# Side-chain recognition between a minibinder and an actinomycete acetyltransferase

A phenylalanine stood out on the surface of the target, an acetyltransferase from Actinomycetes, projecting from a helix beside a glycine-rich loop. An 80-residue minibinder laid its strands across this site. All structures and binding outcomes described here were computed, and none was measured.

Target sequence: MDVTVVDNPPAGRFEARTPTGEVAGFAEYTRSSSRIIFTHTEVDPAYKGTGVGSALAAGALDSARAQGLAVIPRCPFIKAYIDRHPAYADLVRRPSTSSPAHEPAPGAGPTAGP

Starting binder sequence: MKIKVIMYDRDGDAVMVVARITRKYGYVYASAFVYLKKGRIVADVLLFKFEEYIYKKLTKEEKRIVRRKAIRIFRRIMLQ

Structure prediction before any mutation:
């Protein structure tokens, strides 16, 4: 199923839209300048099991990465998606992208060296 | 004890299933990731860890029920 994932900030959600522009699913969020909290994900019953929900999760997480936002997955579906797709795990561990005054020097970080 | 599938979807060659497990004091979530391995259906069931400070385990019964429900969904979507 081909959908395009787009942000709808007035509605506070990402939307998976079909080629004809219908909303096949959405991921609701609240956000600040530094983080995005995914609160609820829904896929239209006509599209359940077709991969729309997975595409929605990937698109929303890719967008959060591009914006430098830390992700708080309070939506069960997006949490499960991150658990299955560990390439997104670092978004959950990114508390801030601005002024990390306590970041150690290169090569001195306790977990960055592994 | 009430176990309800609240969402599922196809994820490549697998199906991801999310279930809510209502317990006496509240609820927890579990996910199941179901796929074929050498022609055999495999279901990996995990407890969600939303909060680092809350320790929770799935009981054997909860894991069994979630696995059964998730495999049924996988067969319907992928093997029909």
């Amino acid at each position: 199923m081909d959908v395009t994932v787009v942000d709808n900030p007035p509605a506070g959600r990402f939307e998976a839209r079909t080629p004809t522009g219908e909303v096949a699913g959405f991921a609701e969020y609240t956000r600040s300048s530094s983080r995005i909290i995914f609160t609820h994900t829904e896929v239209d019953p006509a599209y359940k099991g077709t991969g729309v929900g997975s595409a929605l999760a990937a698109g929303a997480l890719d967008s959060a990465r591009a914006q430098g936002l830390a992700v708080i997955p309070r939506c069960p579906f997006i949490k499960a998606y991150i658990d299955r797709h560990p390439a997104y795990a670092d978004l959950v561990r990114r508390p801030s992208t601005s002024s990390p005054a306590h970041e150690p020097a290169p090569g001195a970080g306790p977990t960055a060296g592994p | 004890m009430k176990i309800k599938v609240i969402m599922y979807d196809r994820d490549g060659d697998a199906v991801m299933v999310v279930a809510r497990i209502t317990r006496k004091y509240g609820y927890v979530y579990a996910s199941a990731f179901v796929y074929l391995k050498k022609g055999r259906i495999v279901a990996d069931v995990l407890l969600f860890k939303f909060e680092e400070y809350i320790y929770k385990k799935l009981t054997k019964e909860e894991k069994r029920i979630v696995r059964r429900k998730a495999i049924r969904i996988f067969r319907r979507i992928m093997l029909q």

That phenylalanine, target F77, initially touched binder M7, D9, M16 and V18. Each candidate below carried one or two mutations in the binder and was compared with the parent sequence, meaning the best design up to that point.

## 1. D to G at position 9

Mutating D to G at position 9 sharply decreased predicted affinity. In the binder's first strand, D9 had hydrogen-bonded to the target backbone from G49 through S54 and rested against G49, G51 and F77. The candidate could not be placed reliably on the target. Backbone amides where a loop enters a helix often cradle an anion, so losing the carboxylate was the likely cause.

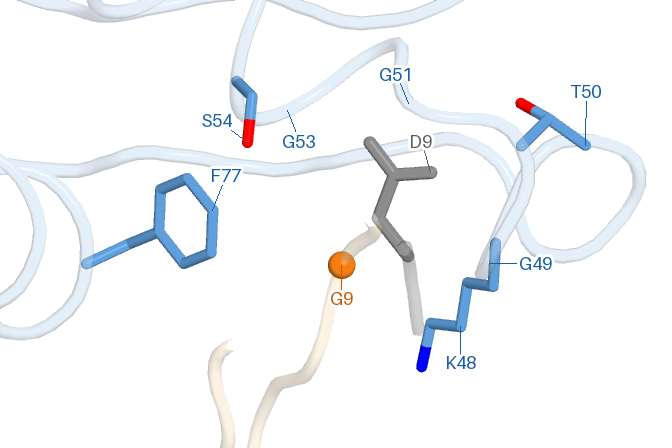
D to G at binder position 9, with the old side chain in gray, the new residue in orange and target residues including G49, G51, S54 and F77 in blue. The close-ups each come from a single predicted structure, whose polar contacts are dashed; the text follows the consensus of the predictions, so the two can differ.

## 2. D to Y at position 9 and F to M at position 33

The modelled interaction became far weaker when D to Y at position 9 was combined with F to M at position 33. Binder D9 had engaged the target's glycine-rich loop, while F33, in the third strand, had lain against target R84. No dependable binding geometry emerged, and this candidate could not separate the effects of losing the carboxylate and losing the ring.

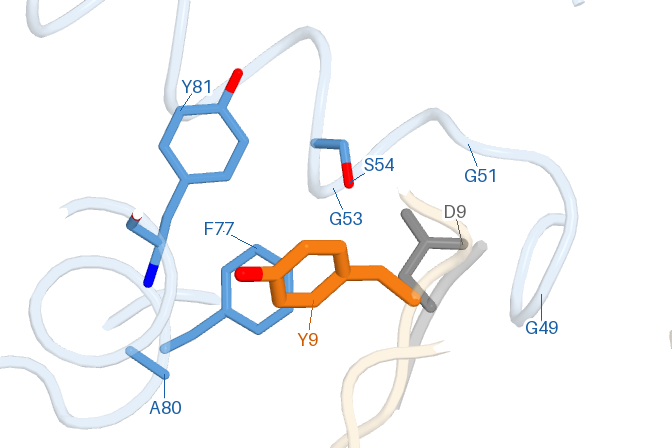
D to Y at position 9, overlaid on the parent's pose near target G49, G51, S54, F77 and Y81.

## 3. D to W at position 9

With D to W at position 9, predicted affinity fell steeply. The aspartate's hydrogen bonds to the target backbone gave way to an uncertain placement of the whole binder. An indole offers plenty of surface for an aromatic neighbour such as target F77, but it is bulky and probably could not satisfy the loop's amides.

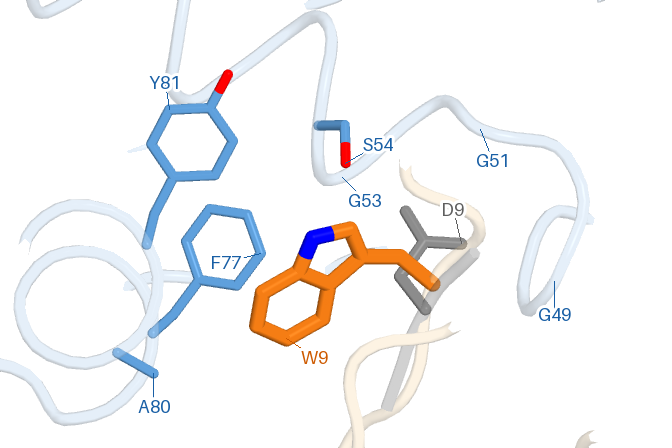
D to W at position 9, among target G49, G51, G53, S54, F77 and Y81.

## 4. D to Y at position 9

On its own, D to Y at position 9 made the modelled interaction much weaker. Where aspartate had been seated against target G49 through S54, tyrosine yielded no credible arrangement, perhaps because a neutral hydroxyl on a long ring imitates a compact anion poorly. This mutation was therefore enough to produce a loss like that of candidate 2.

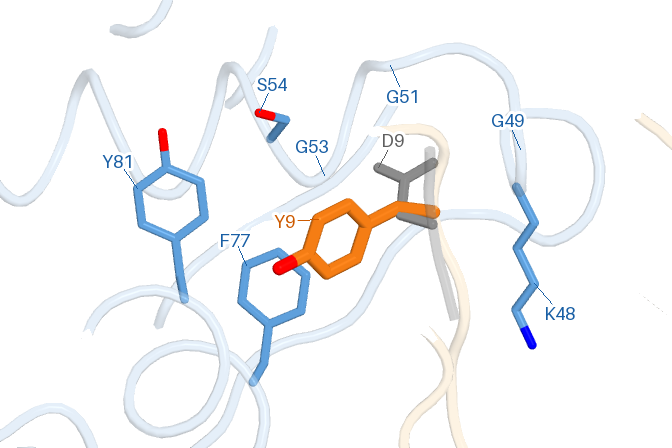
D to Y at position 9, beside target K48, G49, G51, S54, F77 and Y81.

## 5. D to L at position 11 and S to F at position 31

Pairing D to L at position 11 with S to F at position 31 greatly decreased predicted affinity. Binder D11, in the first strand, had hydrogen-bonded to target H85, and S31, in the third, had only grazed target A80. The new complex was poorly defined. A lost hydrogen bond, crowding by the new ring, or both could have been responsible.

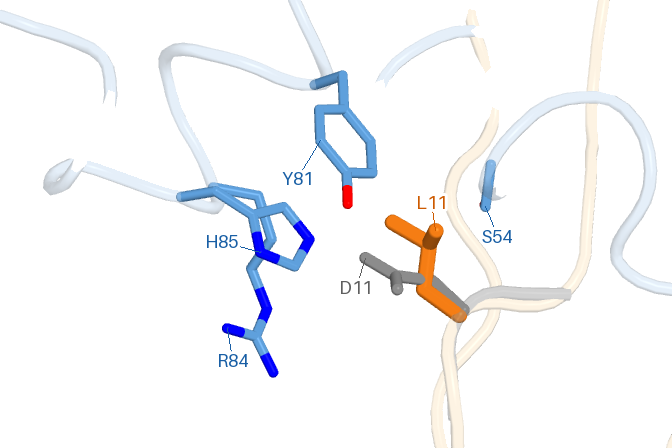
D to L at position 11, overlaid on the parent's pose with target S54, Y81, R84 and H85.

## 6. F to Y at position 33

Mutating F to Y at position 33 sharply increased predicted affinity. Both rings lay against target R84, but the binder shifted: its M16 now reached R84, its S31 formed a backbone hydrogen bond with that arginine, and its D11 met target S54. Tyrosine kept the aromatic face while adding a polar edge, which may have suited the arginine's surroundings. This candidate became the parent sequence.

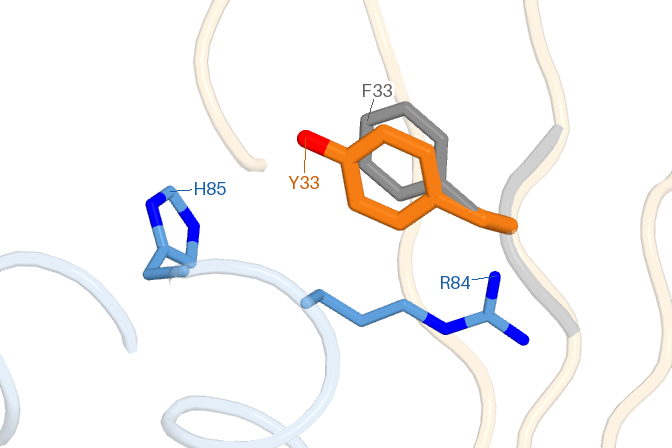
F to Y at position 33 near target R84 and H85, with the earlier binder overlaid on the new pose.

## 7. M to G at position 16

A large decrease in predicted affinity followed M to G at position 16. From the second strand, methionine had spanned target F77, A80, Y81 and R84, whereas glycine scarcely reached R84. As the binder moved, its V18 left target F77 and its S31 lost hydrogen bonding to R84. A new salt bridge between binder D11 and R84 apparently could not make up for the lost packing and hydrogen bonds.

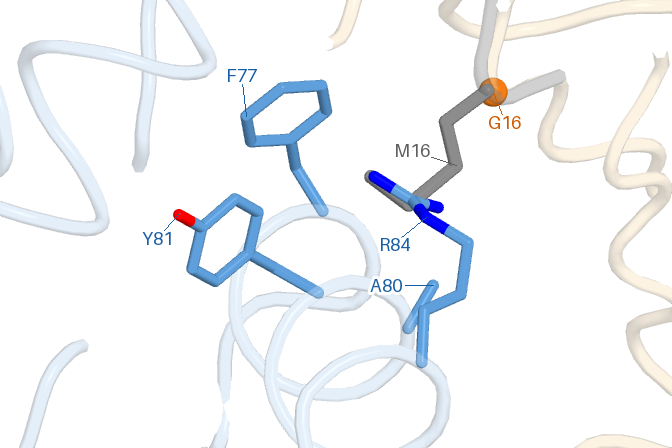
M to G at position 16, opposite target F77, A80, Y81 and R84.

## 8. M to E at position 16 and R to Q at position 20

Together, M to E at position 16 and R to Q at position 20 left the modelled interaction far weaker. Binder M16 had covered the patch around target F77 and Y81, while R20, on the same strand, had no lasting partner. No reliable pose remained. Putting a charge against a nonpolar patch was the more plausible cause, although neither mutation was tested alone.

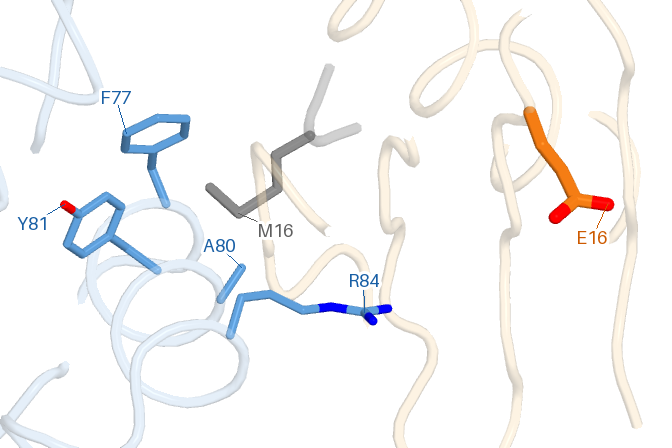
M to E at position 16, overlaid on the parent's pose against target F77, A80, Y81 and R84.

## 9. R to K at position 20

Predicted affinity was essentially unchanged by R to K at position 20. Neither side chain made persistent contact with the target from this second-strand position, and both carry a positive charge, so the interface presumably sensed little difference. The parent sequence kept R20.

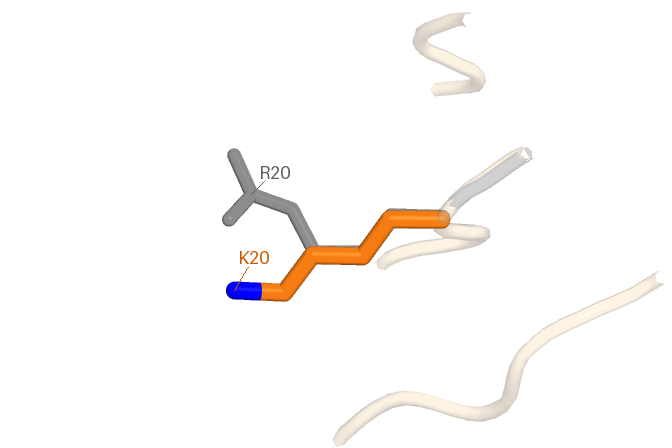
R to K at position 20, with the earlier binder overlaid on the new pose and no target residue near enough to draw.

## 10. M to L at position 16 and I to F at position 54

The modelled interaction grew stronger with M to L at position 16 and I to F at position 54. In a shifted pose, leucine retained methionine's contacts with target F77, A80 and Y81 but gave up R84. Binder position 54, in a loop, had no consistent partner before or after. Branched leucine may have fitted the nonpolar patch more snugly, but the gain could not be assigned to either mutation. Both passed into the parent sequence.

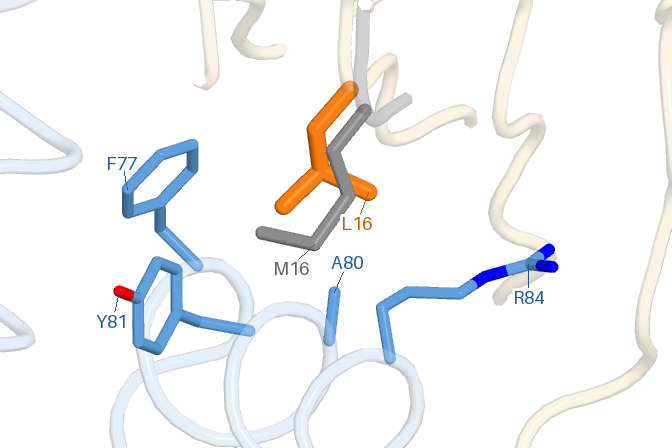
M to L at position 16, facing target F77, A80, Y81 and R84.

## 11. F to L at position 48

After F to L at position 48, predicted affinity increased. This binder loop residue touched target P76, K79 and A80 in both forms. The pose adjusted, however, and nearby binder F50 picked up contacts with target R74 and P76. The smaller hydrophobic side chain may have let the loop settle more closely against the helix. L48 was carried forward.

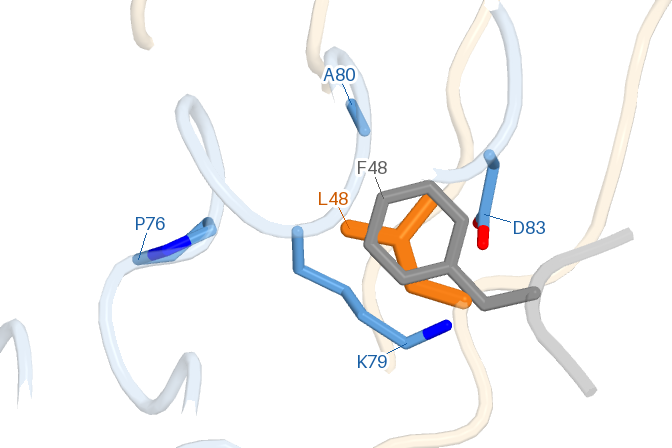
F to L at position 48, alongside target P76, K79, A80 and D83.

## 12. D to Y at position 9 and Y to M at position 53

Combining D to Y at position 9 with Y to M at position 53 weakened the modelled interaction. Binder Y9 lay against target G53, S54, F77 and Y81 without the aspartate's hydrogen bonds, and loop residue M53 lost the contacts Y53 had made with target P104 and A112.

The binder moved, gaining hydrogen bonds from its R10 and D11 to target T50 and S54, respectively, while its M7 left target T41 and its L16 left F77. The decline agreed with earlier mutations of D9, though position 53 may have contributed.

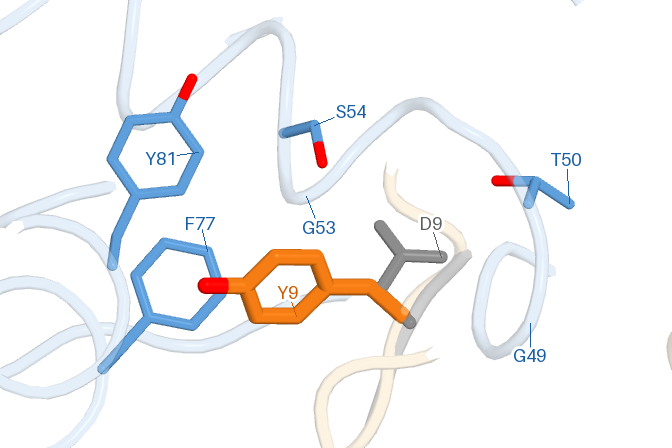
D to Y at position 9 near target T50, G53, S54, F77 and Y81, with the earlier binder overlaid on the new pose.

## 13. F to E at position 54

The mutation F to E at position 54 left predicted affinity about level. In the current parent sequence, F54 had come to rest on target P114 and shared a backbone hydrogen bond with G113. Glutamate kept neither contact, while binder Y27 met target P110 in an altered pose. These contacts with the target's tail seemed dispensable or easily offset. F54 was retained.

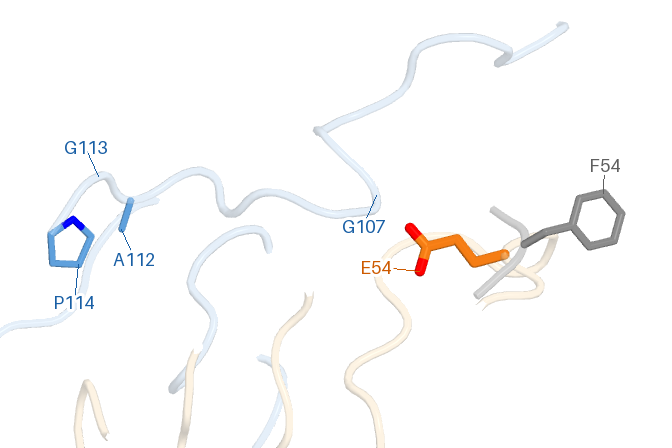
F to E at position 54, near target G107, A112, G113 and P114.

## 14. R to A at position 10

With R to A at position 10, the modelled interaction held steady. This first-strand residue hydrogen-bonded to target S54 through its backbone, which alanine did too, and binder D9 added a contact with target G49. The long charged side chain appeared to contribute little. The mutation was not carried forward.

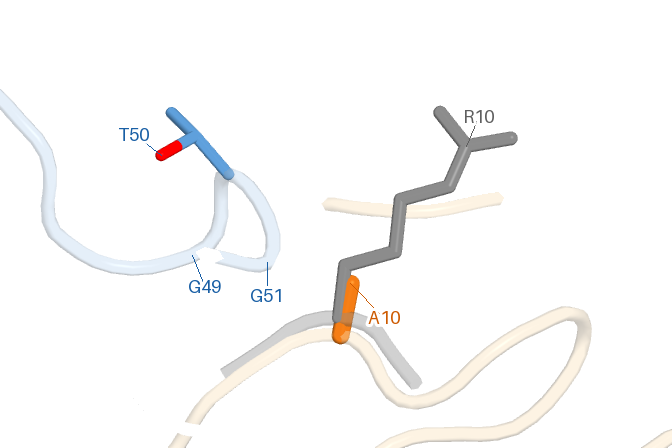
R to A at position 10, beside target G49, T50 and G51.

## 15. E to P at position 51 and K to Q at position 56

Little changed in predicted affinity when E to P at position 51 accompanied K to Q at position 56. In the binder loop, proline settled against target P95, which glutamate had only brushed, and glutamine lost lysine's marginal contact with target T111. The pose shifted, forming a salt bridge between binder E52 and target R74 but separating binder F50 from target P76. Gains and losses may have cancelled, and neither mutation was kept.

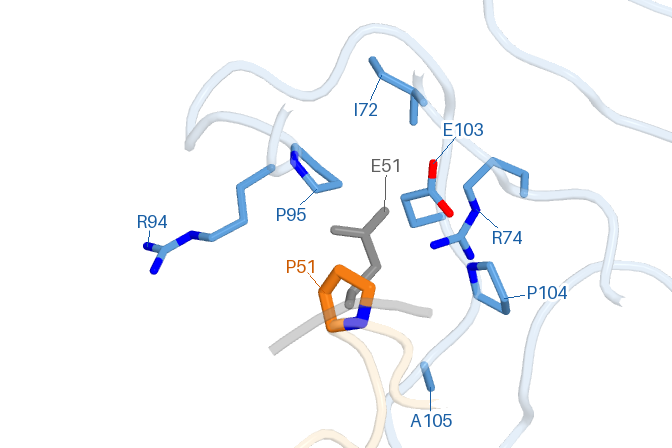
E to P at position 51, with target residues including R74, R94, P95 and A105.

## 16. R to T at position 10

For R to T at position 10, the modelled interaction was about as strong as before. Threonine preserved the backbone hydrogen bond to target S54 and added a bond to the backbone of G51. In the shifted pose, however, binder D9 lost its bonds to target G49 and S54, and binder D11 exchanged packing against S54 for H85. This looked like an even trade, and the parent sequence stood.

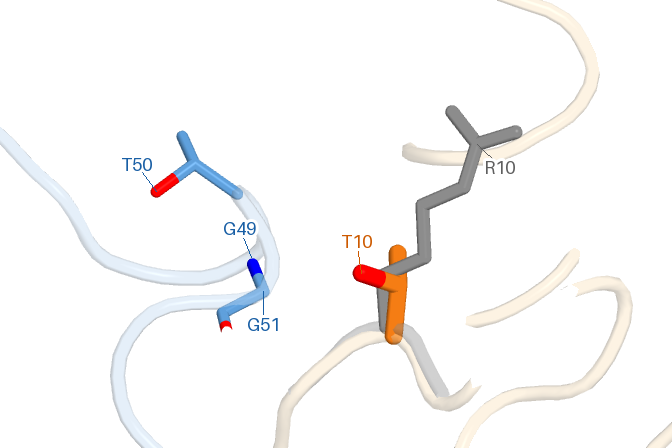
R to T at position 10, next to target G49, T50 and G51.

## What the target wanted from a binder

Candidate 11 was the best design overall, with far higher predicted affinity than the start. It carried M to L at position 16, F to Y at position 33, F to L at position 48 and I to F at position 54.

Final binder sequence: MKIKVIMYDRDGDAVLVVARITRKYGYVYASAYVYLKKGRIVADVLLLKFEEYFYKKLTKEEKRIVRRKAIRIFRRIMLQ

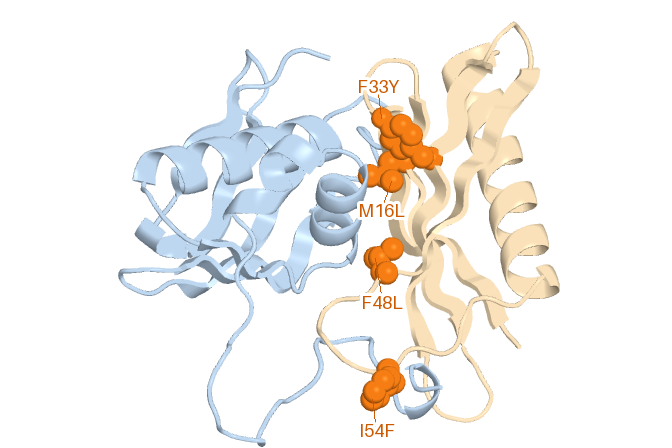
The whole final complex, with the target in pale blue, the binder in pale orange and side chains that differ from the start as orange spheres.

The predictions favored aspartate at binder position 9, hydrogen-bonded to the target backbone from G49 through S54. Beside this polar anchor, they favored a hydrophobic side chain at position 16, leucine or methionine, covering target F77, A80 and Y81, with binder M7 and V18 also touching F77.

Tyrosine was preferred to phenylalanine at binder position 33, where it joined binder S31, D44 and L46 around target R84. Leucine was preferred to phenylalanine at position 48, against target P76, K79 and A80. Binder positions 10, 51, 54 and 56 tolerated the replacements tried, and position 20 accepted lysine.

The predictions argued against glycine or a large aromatic residue at position 9, and against glycine at position 16. Glutamate at 16, leucine at 11 and phenylalanine at 31 also appeared in candidates with much lower predicted affinity, but only alongside another mutation, so the case against each was less certain.